Target, the N-terminal domain-containing protein of the thiol:disulfide interchange protein DsbD type from Cytophagales: MNFFRNTSFLIILSGLTCGNIQDNNWVSYQKSILSPQVNPDTLVLFFTINQGFHIQSHKPEDDLLIPTELYLQETNNLSFGSPAFPEPEYFYVGNFKTLVFSNELIVKVPLIYSGKLNQNSIFGKLKYQPCNNQKCFFPRELSFKIDIIN

Starting design, a 70-residue minibinder: NKKIYIALARVTEREKDGGGYLYKIRIFIYDEDGKKPIYKNILFLRAANEEALREKLLETVKEIVEEIEQ

Predicted complex (target, then binder):
Amino acid sequence: MNFFRNTSFLIILSGLTCGNIQDNNWVSYQKSILSPQVNPDTLVLFFTINQGFHIQSHKPEDDLLIPTELYLQETNNLSFGSPAFPEPEYFYVGNFKTLVFSNELIVKVPLIYSGKLNQNSIFGKLKYQPCNNQKCFFPRELSFKIDIIN
Amino acid sequence: NKKIYIALARVTEREKDGGGYLYKIRIFIYDEDGKKPIYKNILFLRAANEEALREKLLETVKEIVEEIEQ
Repeated sequence: MNFFRNTSFLIILSGLTCGNIQDNNWVSYQKSILSPQVNPDTLVLFFTINQGFHIQSHKPEDDLLIPTELYLQETNNLSFGSPAFPEPEYFYVGNFKTLVFSNELIVKVPLIYSGKLNQNSIFGKLKYQPCNNQKCFFPRELSFKIDIIN
Repeated sequence: NKKIYIALARVTEREKDGGGYLYKIRIFIYDEDGKKPIYKNILFLRAANEEALREKLLETVKEIVEEIEQ
């Protein structure tokens, strides 16, 4: 029988060493594939998540958790539907669990375009929070570029 | 830049884990000027008891804050 008792800690830190948010290596953009179909076409984005780490689901079950989000810059003639994330997996620590992505993240994005693509590239950002088995790190942004004409 | 950080952490659940416990902790970290947290999350920490947990939590908060300042 679990004994329900809330223990709280207050921690005050001062004089810490200087640090920067590192441009990280937890998640890497690998490639994109355009899956041609007659409206809507689908852009398939491939990301790799470093072994030993995971990132939060796009729809975590606790509102305290920071969701993974994808943003793509719209350009001339090209806009995007809502990104389709894969089914996340449960990550367990004892009997506690959170929804996460590990290893490979494949996100599908409907394309909405009205004609010819006139741009060489699309810029995107993946906002995510990396975690290992013990703690989550500070939220990160991965900037990447999709080459669509070259 | 701010050099004082305040972490508020609350143990919401625990379960037996070997000779100690696995604790589920809701945590918020604020800087000196912030009206909102600069970090919020759920931690899962293993410790023998609350005294050991306090020490482990302090180290975890130090690591998080060092990442922000790094």

The binder's first strand paired with the target's backbone from T7 to G15. Its other strands faced target V93 to F96 and the D62 to L65 loop, while its helix lay against target F9, I11, L13 and the stretch from K135 to R140. Nothing here was measured: all structures and effects on binding came from a predictive model.

Each round mutated the incumbent, the best design so far, and was compared with it.

## Round 1: R54->Y

Binder R54, on the helix, lay against target F9. Predicted engagement of the target persisted essentially unchanged, and the incumbent stayed. Tyrosine touched both F9 and I11, but the broader hydrophobic contact brought no evident benefit.

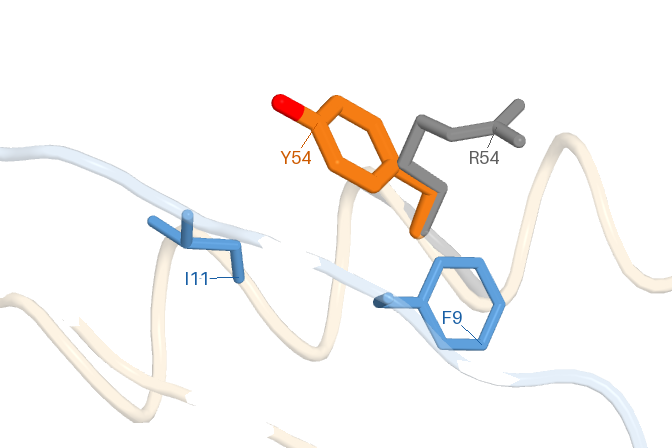
R54->Y beside target F9 and I11, with the old side chain gray, the new one orange and target residues blue. Each close-up shows one of several predicted models, with close polar atoms joined by dashes; the text follows the consensus of the predictions, so the two can differ.

## Round 2: R10->E

On the binder's first strand, R10 rested against target N6. R10->E was expected to leave affinity about intact and was not kept. Glutamate hydrogen-bonded to N6, a neutral amide that can plausibly partner either charge.

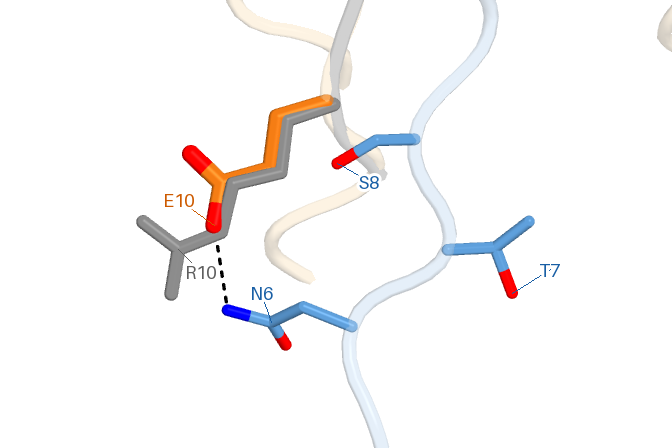
R10->E beside target N6, T7 and S8.

## Round 3: E15->D

Further along that strand, binder E15 hydrogen-bonded to the side chain and backbone of target N95 and packed against N95 and F96. E15->D made predicted binding far weaker and was discarded. The model could not place the variant confidently. Aspartate keeps the charge but is one carbon shorter, so reach probably mattered.

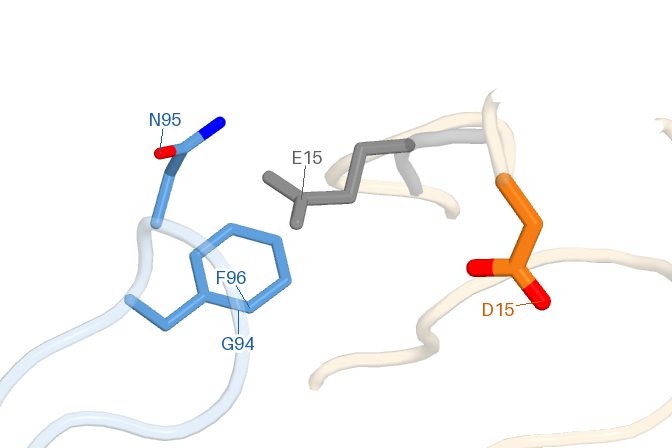
E15->D laid onto the incumbent's pose, beside target G94, N95 and F96.

## Round 4: V61->R + E69->L

On the binder's helix, V61 touched target I11 and L13, and E69 touched target C18. The pair hurt predicted binding and was dropped. No reliable pose emerged. A charged arginine seems ill suited to that hydrophobic patch, though neither mutation was tested alone.

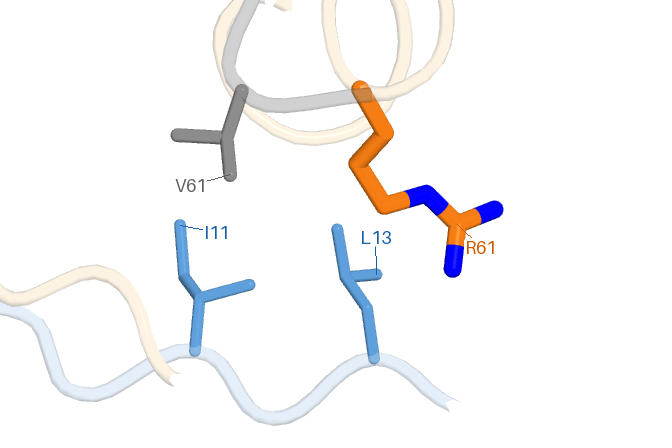
V61->R laid onto the incumbent's pose, beside target I11 and L13.

## Round 5: F44->Y + E63->K

Binder F44, on the third strand, contacted target V93, F96 and T98, while helical E63 formed a salt bridge with target K135. Predicted binding went down sharply, so the incumbent stood. The variant's placement was uncertain. Lysine at 63 would replace attraction to K135 with repulsion, a likely cause that this pairing could not isolate.

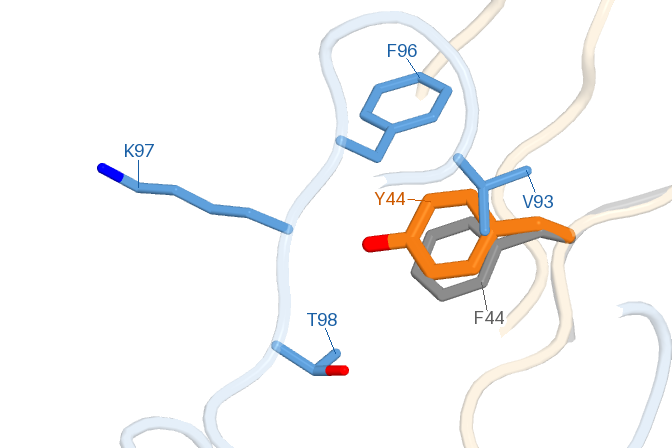
F44->Y laid onto the incumbent's pose, beside target V93, F96, K97 and T98.

## Round 6: K24->R

Binder K24, on the second strand, leaned on target F96. Modelled engagement held about steady, and the mutation was set aside. Arginine kept F96 and formed a salt bridge with target D62. Binder K40 also reached target I66, but binder I42 lost D62 and F44 lost T98, so gains and losses may have cancelled.

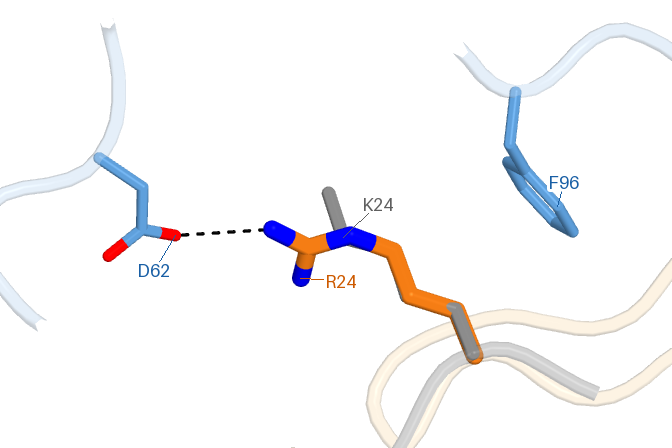
K24->R beside target D62 and F96.

## Round 7: V61->I

Binder V61 sat against target I11 and L13. V61->I was expected to leave affinity much as it was, and valine remained. Isoleucine, similarly branched and hydrophobic, kept both partners. A backbone hydrogen bond appeared between binder F44 and target Q134, without apparent advantage.

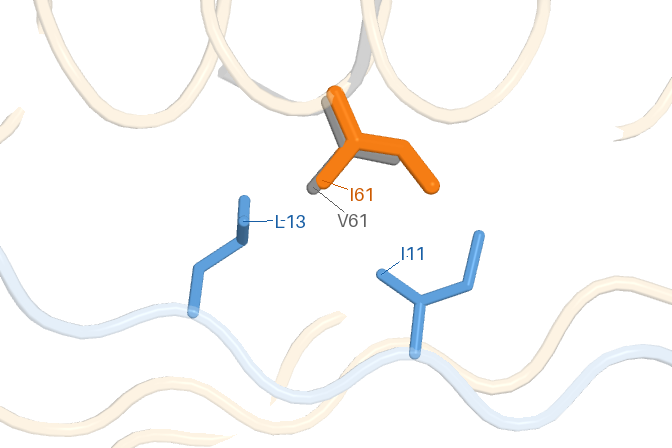
V61->I beside target I11 and L13.

## Round 8: N41->K + Q70->R

Binder N41, on the third strand, hydrogen-bonded to target Q129 and touched C136; the binder's terminal Q70 touched target N20. Together the mutations made predicted binding much weaker and were rejected. No convincing complex resulted. Lysine may have been too long for the space at 41, or repelled by target K135, but Q70->R could also have contributed.

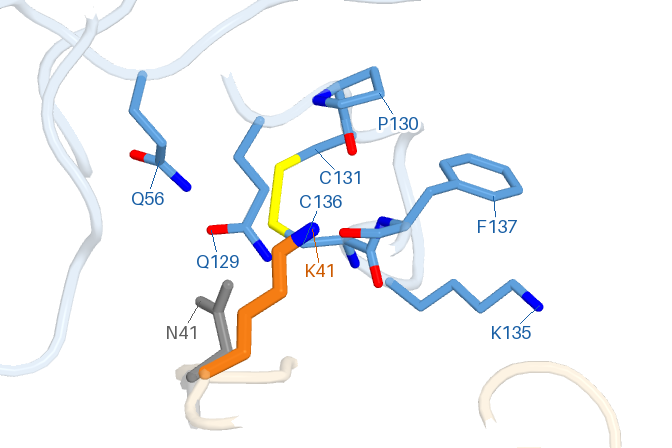
N41->K laid onto the incumbent's pose, near target Q129, K135 and C136.

## Round 9: A9->S + E15->D

Binder A9 paired through its backbone with target F9, and E15 held target N95 and F96. The change badly hurt predicted binding and was not carried forward. The pose was again unreliable. E15->D alone had already caused a large loss, so little could be learned about serine at 9.

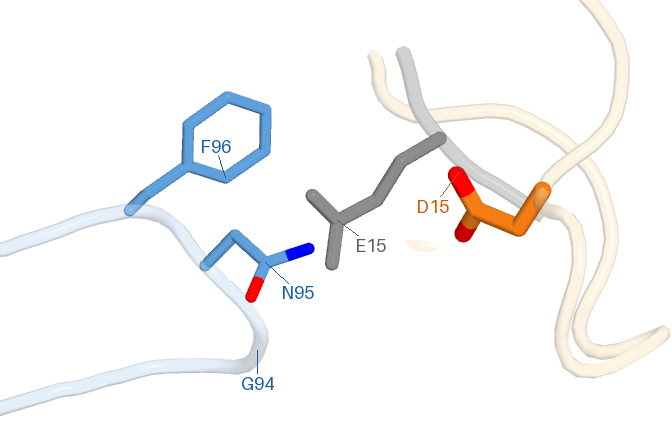
E15->D laid onto the incumbent's pose, with target G94, N95 and F96.

## Round 10: I42->M

On the binder's third strand, I42 met target D62 and L65. Predicted binding roughly stayed put, as did the incumbent. Methionine kept both contacts, while binder V61 lost target L13. The loop apparently accepted either shape of hydrophobic side chain.

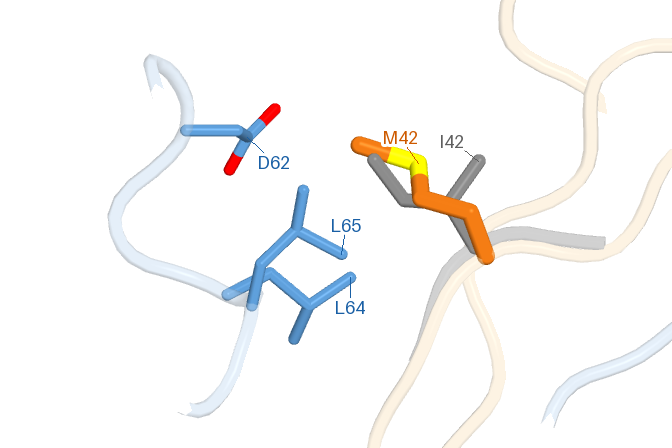
I42->M beside target D62, L64 and L65.

## Round 11: E15->K

Binder E15 accepted hydrogen bonds from target N95 and lay against F96. Predicted engagement by the lysine variant waned, and glutamate stayed. The model found no dependable pose. Lysine has length but cannot accept those bonds, suggesting that reach alone was insufficient.

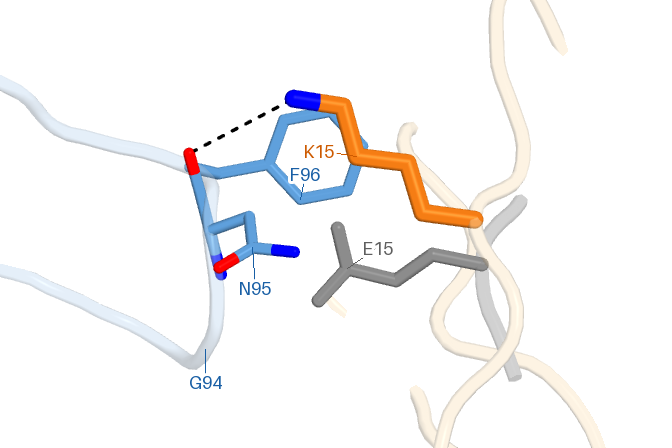
E15->K laid onto the incumbent's pose, beside target G94, N95 and F96.

## Round 12: I38->V + F44->V

On the third strand, binder I38 only grazed target F138, while F44 covered target V93, F96 and T98. The pair was expected to leave affinity largely intact and was not adopted. V38 still grazed F138, and V44 kept V93 and F96 but lost T98. An aromatic ring at 44 therefore seemed dispensable.

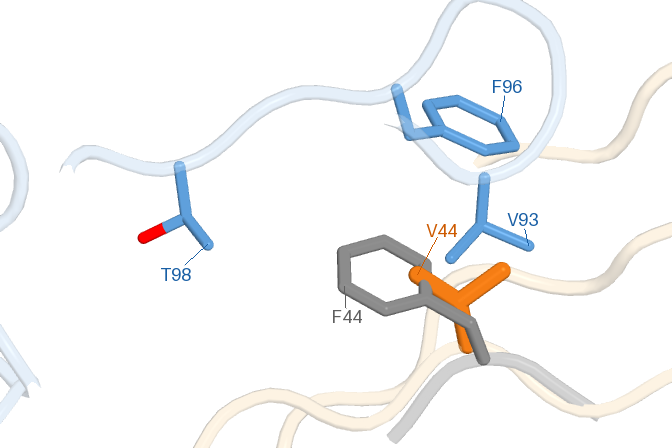
F44->V beside target V93, F96 and T98.

## Round 13: F44->Y + L57->I

Binder F44 touched target V93, F96 and T98, and helical L57 touched target F9. The pair made predicted binding stronger, and this variant became the incumbent.

Y44 kept V93 and F96, lost T98 and formed a backbone hydrogen bond with target Q134. I57 contacted both F9 and I11, and binder L58 also reached I11. Closer hydrophobic packing may have helped, although neither mutation can be credited alone. Tyrosine's acceptability here pointed further toward E63->K as the trouble in round 5.

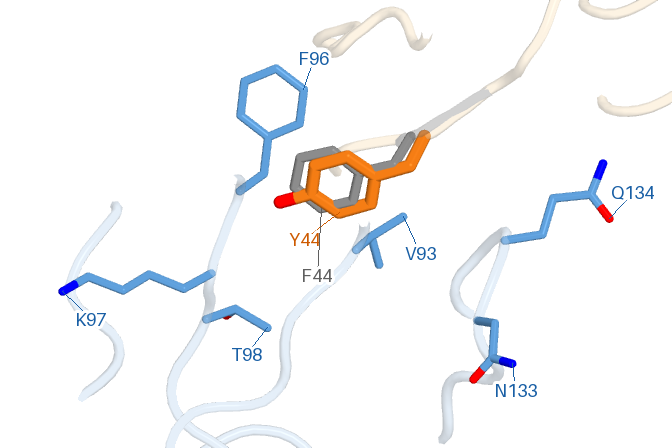
F44->Y near target V93, F96, T98 and Q134.

## Round 14: E15->M

Binder E15 still hydrogen-bonded to target N95 and packed against N95 and F96. The change to methionine hurt predicted binding and was discarded. M15 preserved the packing but not the hydrogen bonds. Binder R26 gained a salt bridge with target D63, while binder L43 and T60 lost target K135, and Y44 lost its bond to Q134. Taken together, the substitutions at 15 suggested a need for both length and a good hydrogen-bond acceptor.

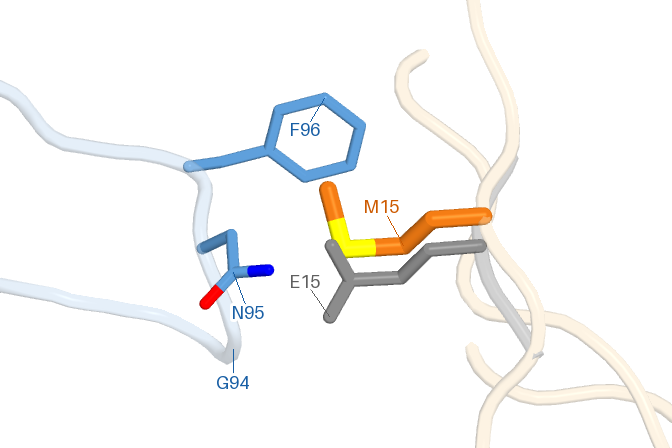
E15->M beside target G94, N95 and F96.

## Round 15: E67->D

Near the helix's end, binder E67 touched target F137, F138 and R140, hydrogen-bonded to the F138 backbone and formed a salt bridge with R140. Predicted binding went up, making this the new incumbent. Aspartate kept both polar interactions but packed only against F137, and binder R26 gained a salt bridge with target D63. A shorter side chain may make the same bonds while giving up less flexibility.

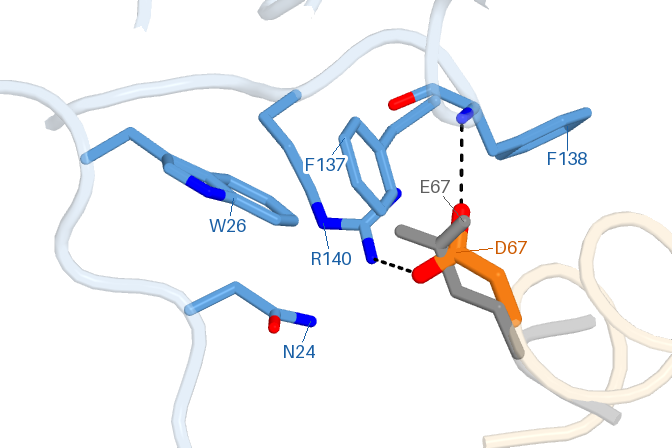
E67->D beside target F137, F138 and R140.

## Round 16: N41->S

Binder N41 had hydrogen-bonded to target Q129 and rested on C136. Predicted engagement by the serine variant intensified, and it took over as incumbent. S41 lost the hydrogen bond and only brushed target L64, L65, Q129 and C136, while neighboring binder I42 gained L64. Its own contacts did not explain the gain; perhaps the smaller residue let the strand settle closer.

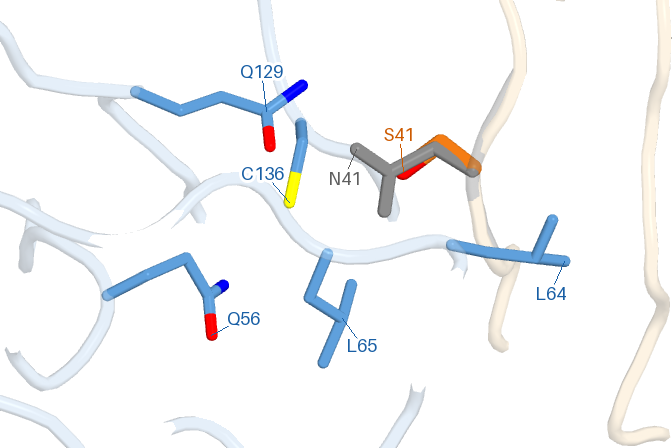
N41->S near target L64, L65, Q129 and C136.

## Round 17: F28->Y

On the binder's second strand, F28 lay against target L64. F28->Y was expected to leave affinity about the same and was not retained. The ring still met L64, and its hydroxyl added no evident interaction. Elsewhere, binder R10 lost contact with target N6.

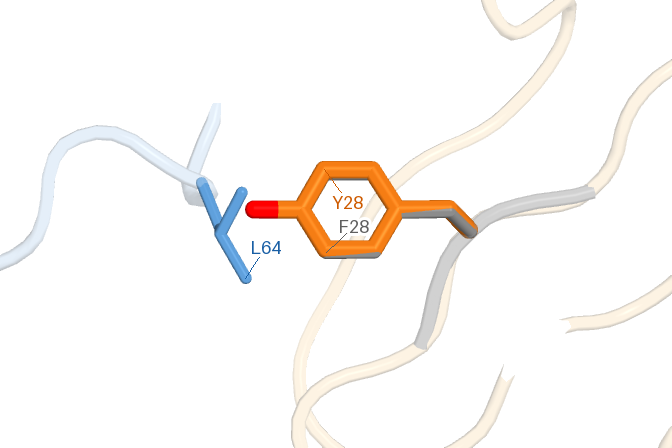
F28->Y beside target L64.

## The final design

The best design came from round 16 and carried N41->S + F44->Y + L57->I + E67->D. Its interface was confidently modelled, and its predicted binding was far better than the starting design's.

Final sequence: NKKIYIALARVTEREKDGGGYLYKIRIFIYDEDGKKPIYKSILYLRAANEEALREKILETVKEIVEDIEQ

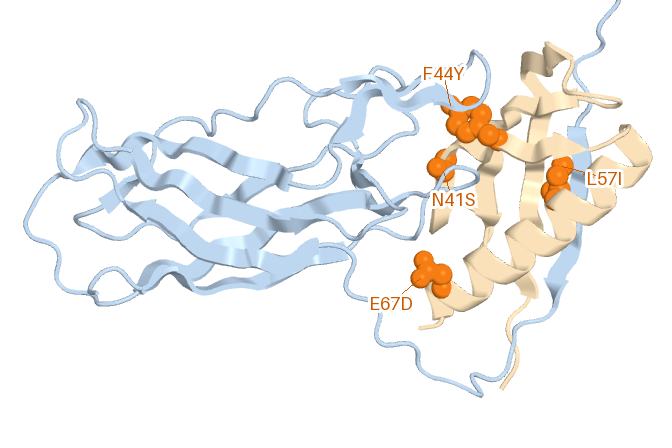
The final complex, with the target pale blue, the binder pale orange and side chains that differ from the start as orange spheres.

## What the target wanted

The favored designs paired the binder's first strand with the target's T7 to G15 backbone and covered target F9, I11 and L13 with helix residues, including branched hydrophobic ones at 57 and 61. Binder 42 and 28 suited nonpolar contact with the target's D62 to L65 loop, whose aspartates paired with binder R26. Position 44 could cover target V93 and F96 with either a ring or valine.

The predictions favored acids of particular lengths: glutamate at binder 15 for target N95, and aspartate at 67 for target F138 and R140. They also favored small serine at 41. They argued against shortening E15 or removing its carboxylate and, less certainly because those mutations came in pairs, against positive residues at binder 41, 61 and 63.